# A minibinder against a Streptomyces cyclophilin-like fold protein

A tryptophan, the only one in the target sequence, marked the binding site on this cyclophilin-like fold protein from Streptomyces. It shared the site with a proline-rich loop and a stretch of mixed hydrophobic and charged residues. All structures and binding outcomes here came from computation, and none was measured.

Target: MKVALRVGDTTTQATLTDNATARAFATTLPVTVEMSDMLERELYGALPEPLPVAEKNRQTDYQAGQLVYWPPGPGLAVYYKHAGPPVPAPGMVVLGTIDGGLDAFTGHDGTAKVTIDRTG

Starting binder: MKFRVTLAGVSEVYELINILFLDADVVIFDLKNLESGETVTFEHDRKKLKPREIRDADGRLAVRERL

Predicted structure:
Amino acid sequence: MKVALRVGDTTTQATLTDNATARAFATTLPVTVEMSDMLERELYGALPEPLPVAEKNRQTDYQAGQLVYWPPGPGLAVYYKHAGPPVPAPGMVVLGTIDGGLDAFTGHDGTAKVTIDRTG
Amino acid sequence: MKFRVTLAGVSEVYELINILFLDADVVIFDLKNLESGETVTFEHDRKKLKPREIRDADGRLAVRERL
């Protein structure tokens, strides 16, 4: 499944991973998340409700371009850069991969609204 | 990952070495001061602080910048 991420004047696309958390996330679309750049590697913001999590799918490492769910938030993050240490165990669930255009997620000096919706 | 951190008017370079805690609003993390070798724990609470502001364990306000 493909989704569109809109931030400011830019729209990018992501491909969702085939896991239960990503499927549950898709049922909540469209969603707008107020995100902050807390560590200069990702935008992160709270989701209104938690998503189901299979512990086997949690991981502490990430790659640039990943859209992830952070269970303790509950939160959504967009990683635009691979830098610094992994997140604390037991980690996060990868929801998908952004197809390109990661610069859209950089340079925000406050909060940024990210709207995510299905592409078709 | 390295940041310039200004605390009490003094700017020094730190390296992010560990994330201790993250929830919806708060991240707690260790920075190593690259001049002194000292590890200092900082907190950022996005509901209380401006985006680049962090606090040490004594509550002192610092400002971080990317290098």
């Amino acid at each position: 499944m493909k989704v569109a991420l809109r931030v400011g004047d830019t729209t990018t696309q992501a491909t969702l991973t085939d896991n239960a958390t990503a499927r549950a996330f898709a049922t909540t679309l469209p969603v707008t998340v107020e995100m902050s750049d807390m560590l200069e590697r990702e935008l992160y913001g709270a989701l209104p409700e938690p998503l189901p999590v299979a512990e086997k799918n949690r991981q502490t490492d990430y790659q640039a371009g990943q859209l992830v769910y952070w269970p303790p938030g509950p939160g959504l993050a967009v990683y635009y850069k691979h830098a610094g240490p992994p997140v604390p165990a037991p980690g996060m669930v990868v929801l998908g991969t952004i197809d390109g255009g990661l610069d859209a997620f950089t340079g925000h000096d406050g909060t940024a609204k990210v709207t995510i919706d299905r592409t078709g | 990952m390295k940041f310039r951190v200004t605390l009490a008017g003094v700017s020094e370079v730190y390296e992010l070495i560990n994330i201790l805690f993250l929830d919806a609003d708060v991240v707690i993390f260790d920075l190593k001061n690259l001049e002194s070798g000292e590890t200092v724990t900082f907190e950022h609470d996005r509901k209380k602080l401006k985006p680049r502001e962090i606090r040490d364990a004594d509550g002192r306000l610092a400002v971080r910048e990317r290098l």

Each mutant was made from the working design, the best binder so far, and compared with it. Residues belong to the binder unless labelled as the target's.

## Around the tryptophan and its neighboring strands

The first mutant was N18E/I19V/L22D/H44F. N18 had grazed target P85, I19 had rested on target L39, P85 and P88, and L22 had lain against target W70 and made a backbone hydrogen bond to it. H44 had no lasting contact. The mutant underperformed badly in silico and gave no reliable pose. Placing a carboxylate beside the tryptophan may have hurt, as may shortening I19.

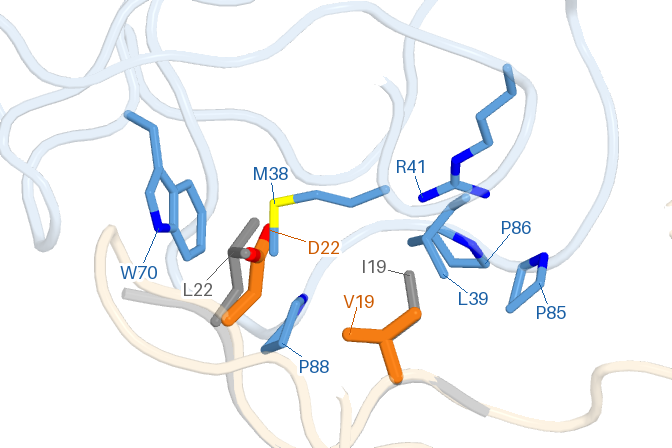
L22D and I19V laid onto the earlier pose near target L39, W70 and P88, with old side chains gray, new ones orange and target residues blue. Only one of the repeated predictions is pictured each time, with dashes for its possible hydrogen bonds; the description keeps to bonds found in a majority of the models.

I19V/L22D/E35A/R52Y repeated two of those mutations and also replaced E35, which had no steady partner, and R52, which formed salt bridges with target E40 and D109. It too underperformed by a wide margin, with no dependable placement. The shared mutations were plausible causes, perhaps compounded by the loss of charge pairing.

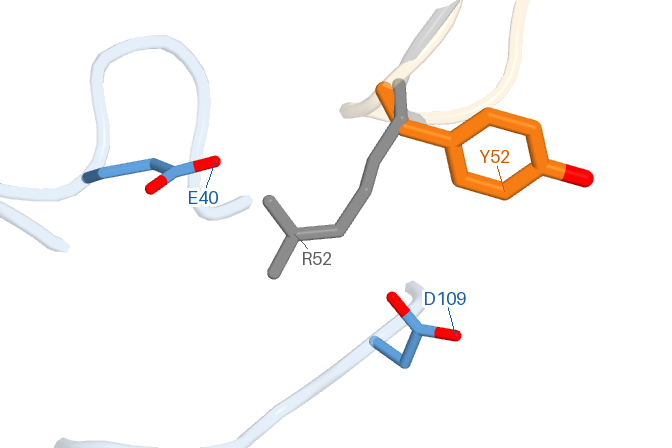
R52Y laid onto the earlier pose beside target E40 and D109.

F3L/L22Q/D23E/R66M altered L22 at the tryptophan, D23 with its backbone hydrogen bond to target Y44, and F3 and R66, which both leaned on target E40, the arginine also pairing with its charge. This mutant underperformed in silico. Its pose was too uncertain to show why.

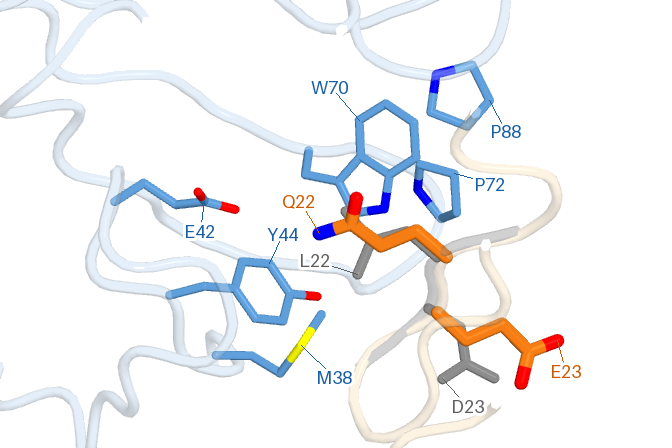
L22Q and D23E near target E42, Y44 and W70.

In I17M/V26I/H44W/R46Y, the main contact at stake belonged to R46, which hydrogen-bonded to the backbone of target E34 and Y44. I17 only brushed target P85, and V26 and H44 had no steady partners. The mutant underperformed and could not be placed reliably. Tyrosine probably could not reproduce arginine's hydrogen bonds, though that mutation was not tested alone.

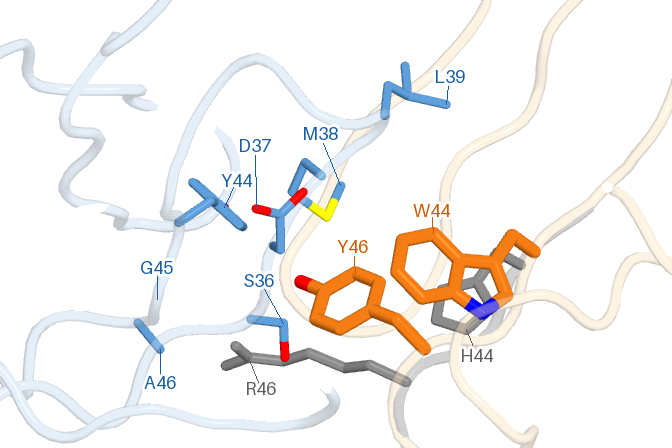
R46Y and H44W near target S36, M38 and Y44.

I17E/N18R/L22R/R64M changed two residues at the fringe of target P85, along with L22 on target W70 and R64, a salt-bridge partner of target E40. It outperformed the starting binder in silico and became the working design. R22 lay against target M38, W70 and P88 and formed a salt bridge with target E42, despite the nearby positive charge of target R41. M64 met target L39, and the backbone hydrogen bonds rearranged, linking D23 to target W70 and A24 to target Y44.

Arginine plausibly suited position 22 because its long side chain could cover a ring while reaching an acid, a combination unavailable to leucine, aspartate or glutamine. The gain nevertheless belonged to the four mutations together.

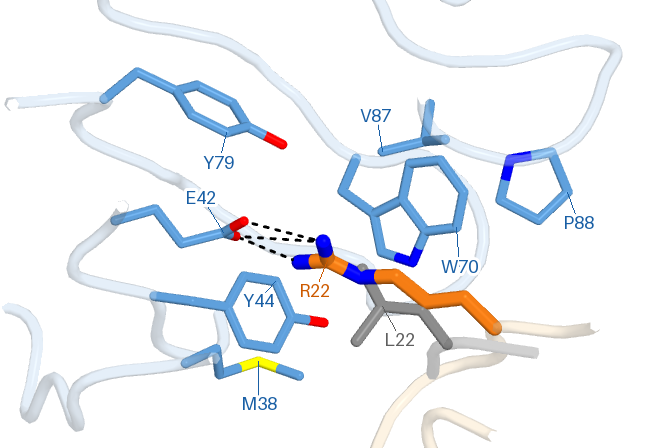
L22R among target M38, E42, W70 and P88.

## Along the proline-rich loop and target L39

R18D reversed the charge of a residue that only skimmed target P85. In silico it performed about level with the working design and was not kept. Aspartate skimmed the same proline, suggesting that charge mattered little at this peripheral position.

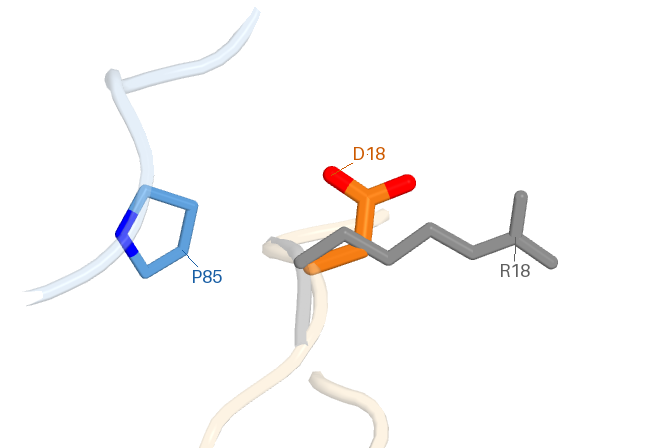
R18D beside target P85.

Next came L16M/R52F/M64S, where L16 had sat on target P85, R52 had paired with target E40, and M64 had touched target L39. The mutant underperformed severely, and no trustworthy pose emerged. Phenylalanine could not form the salt bridge and serine offered little hydrophobic surface, but neither effect could be separated from that of L16M.

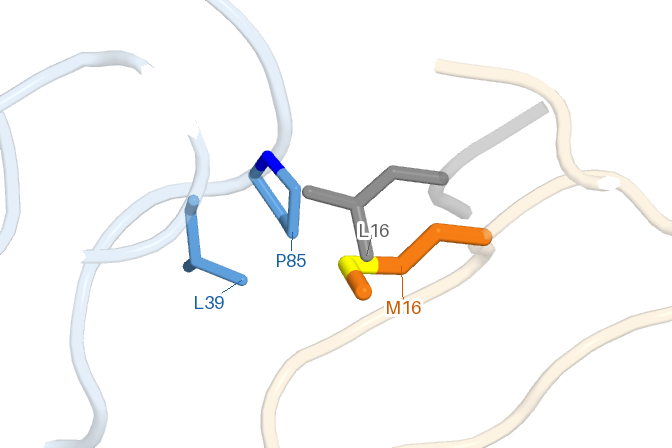
L16M near target L39 and P85.

F3R/E12K/V27I replaced F3, which lay against target L39 and E40, V27, which touched target M38, and E12, which had no regular contact. This combination outperformed the working design in silico and was carried forward. R3 hydrogen-bonded to the backbone of target L39 and A83, I27 reached both target M38 and L39, and K12 remained without a partner. H44 and R46 also settled against target M38, while R22 left it and M64 withdrew from target L39. Bridging the target's loops and enlarging the hydrophobic side chain at position 27 could both have helped.

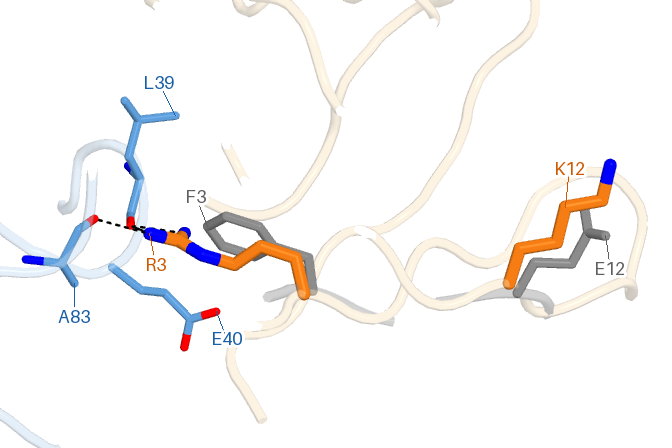
F3R and E12K, shown with target L39, E40 and A83.

M1V shortened the first residue, which rested on target A83. The mutant outperformed in silico and became the working design. Valine kept the same partner, and P51 gained a contact with target D37. A compact side chain may have fitted against the small alanine with less loss of freedom than flexible methionine.

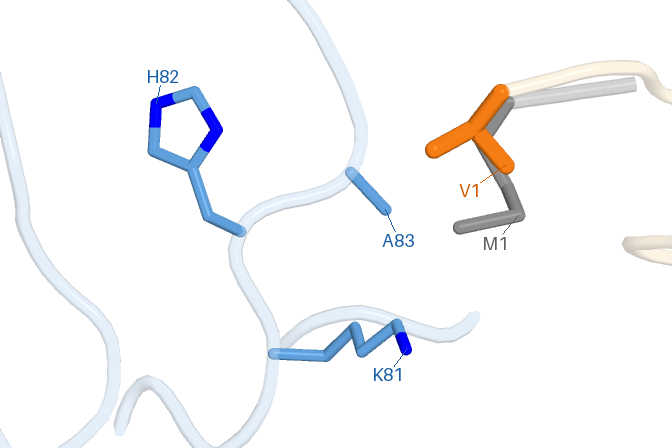
M1V beside target K81, H82 and A83.

I19V, now made alone, trimmed one carbon from a side chain lying on target P88. Small as the change was, the mutant underperformed heavily and lost any well-defined pose. Isoleucine's full reach was probably needed at the proline, so this mutation might also have contributed to the results of the first two mutants.

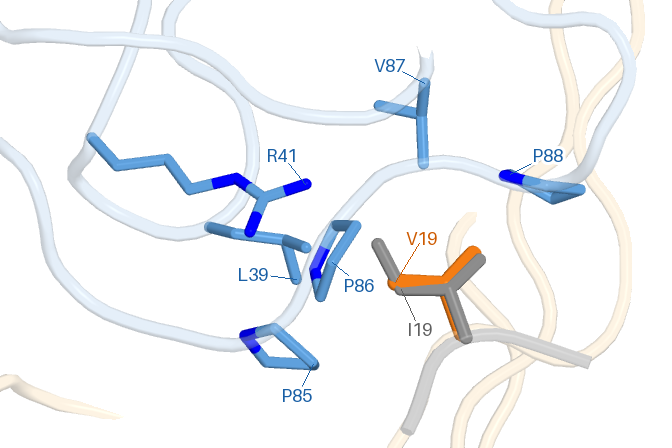
I19V near target L39, P85 and P88.

R3F restored phenylalanine in place of the arginine bonded to the backbone of target L39 and A83. The reversion greatly underperformed in silico. Phenylalanine touched target L39, but its ring could not donate hydrogen bonds, and contacts elsewhere with target M38 and D37 were lost. This single mutation isolated the value of R3 and suggested that it had contributed to the earlier gain.

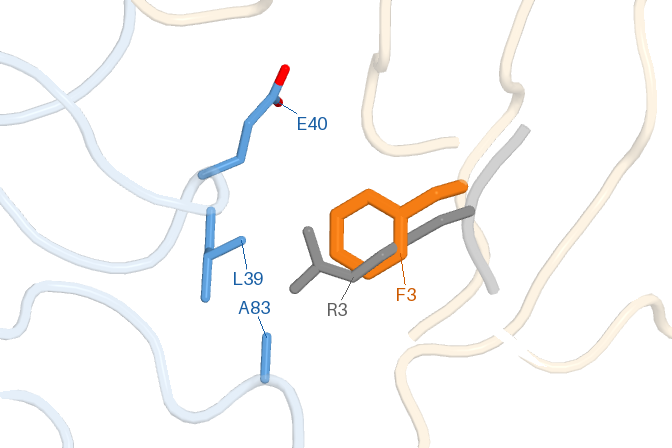
R3F near target L39, E40 and A83.

## The backbone contacts and the rim

R18I/A24L/M64L involved A24, which sat against target G73 and made a backbone hydrogen bond to target Y44. R18 only grazed target P85, as M64 did target L39 and E40. The mutant underperformed by a large margin. The binder shifted, and L24 lay on target G45, A46 and G73 without that hydrogen bond. The bonds from D23 to target W70 and from R3 to target A83 also disappeared. Leucine was probably too bulky for so close an approach, although the other mutations could have shared the blame.

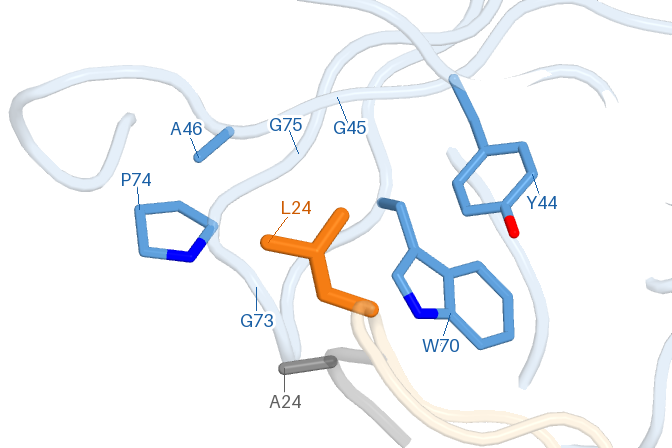
A24L among target Y44, G45, A46 and G73.

V1I added one carbon to the residue resting on target A83. In silico, this mutant sharply underperformed the working design. Isoleucine still touched the alanine, while P51 left target D37 and M64 regained target L39. Valine had now bettered two larger side chains, hinting at a size preference, but the contacts did not explain so large a drop.

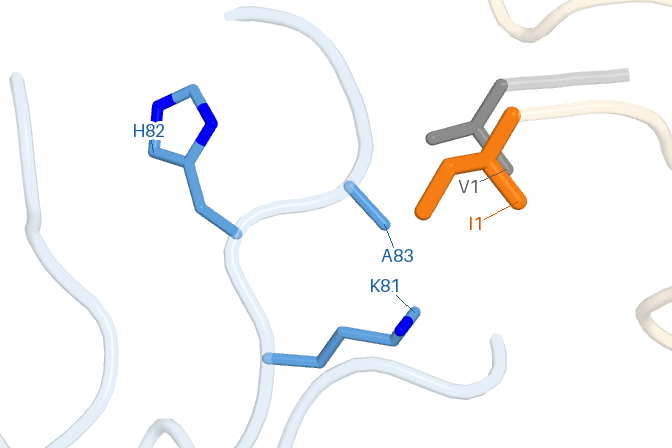
V1I beside target K81, H82 and A83.

V1I/F21Y/R46M/R52E combined that mutation with three others. F21 had brushed target P88, and R52 had paired with target E40. R46 had lain on target M38 and Y44, hydrogen-bonding to target S36 and the backbone of target Y44. The mutant underperformed severely and had no credible pose. Beyond the cost of V1I, methionine lacked arginine's hydrogen-bond donors, and E52 probably repelled target E40.

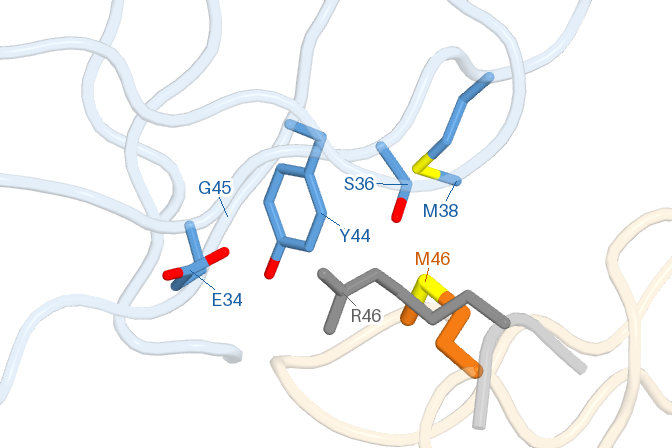
R46M near target S36, M38 and Y44.

In L16M/R18V/E65N, L16 had rested on target P85, whereas R18 and E65 had only skimmed target P85 and E40, respectively. The mutant strongly underperformed in silico. It adopted a different pose, with M16 just reaching target M38 and neither V18 nor N65 holding a contact. Both mutants containing L16M had fared poorly, suggesting that branched leucine suited the proline, though neither isolated the mutation.

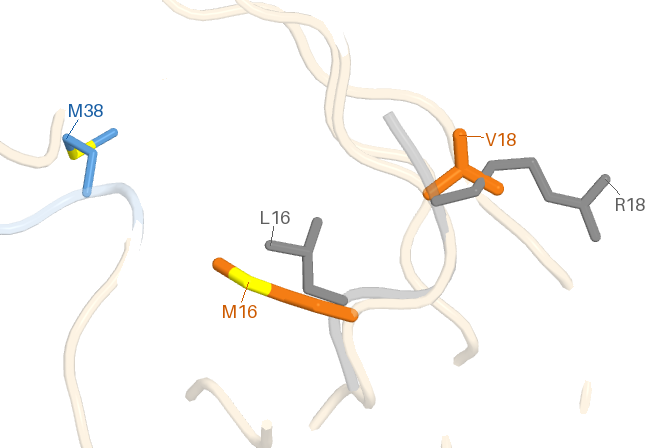
L16M and R18V with target M38, the old binder laid onto the new pose.

R3K kept the positive charge of the residue spanning the backbone of target L39 and A83. It underperformed the working design by a wide margin. Lysine bonded to target L39 but not to target A83, and the same contacts with target M38 and D37 vanished as with phenylalanine. Charge alone seemed insufficient, and arginine's broad guanidinium group was probably what let it join the loops.

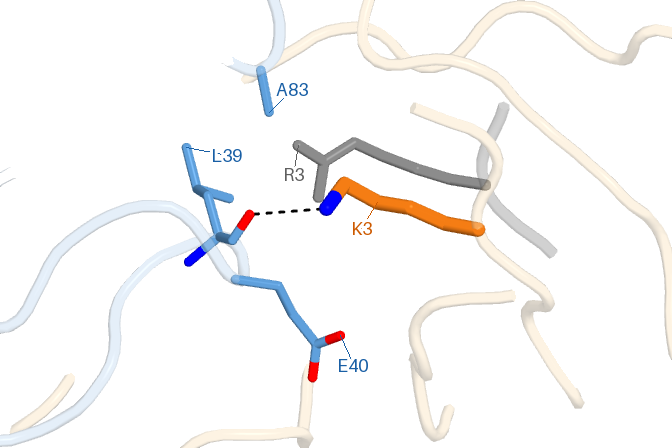
R3K near target L39, E40 and A83.

## The whole interface

The best design was the one produced by M1V. It carried M1V/F3R/E12K/I17E/N18R/L22R/V27I/R64M, far outperformed the starting binder in silico, and had a confidently predicted interface.

Final binder: VKRRVTLAGVSKVYELERILFRDADVIIFDLKNLESGETVTFEHDRKKLKPREIRDADGRLAVMERL

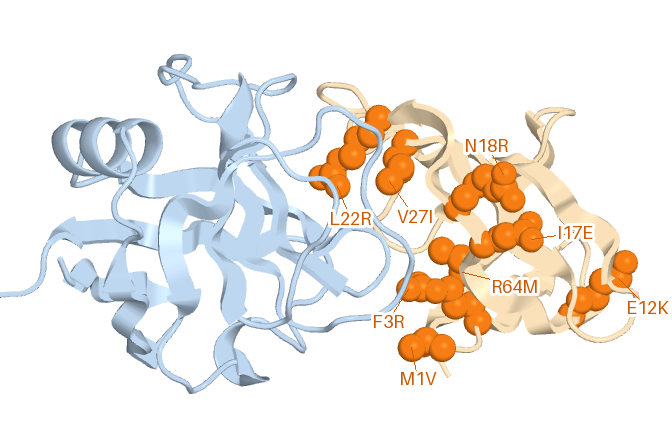
The final complex, with the target pale blue, the binder pale orange and side chains that differ from the start as orange spheres.

The predictions most clearly favored three side chains, each tested by single mutations: arginine at position 3 to bridge the backbone of target L39 and A83, isoleucine at 19 against target P88, and valine at 1 against target A83. On the less direct evidence of combined mutations, they favored arginine at 22 to join target W70 and E42, small alanine at 24 beside the backbone hydrogen bonds, and leucine at 16 on target P85. The preferred model also covered target M38 and L39 with hydrophobic I27 and F29, offered R46 to target S36 and Y44, and paired R52 with target E40.

Position 18 tolerated a charge reversal. The changes to avoid, for predicted binding, were shortening I19, enlarging V1 and exchanging R3 for lysine or phenylalanine, and probably also adding bulk at 24, placing an acid at 22 or giving up the arginines at 46 and 52.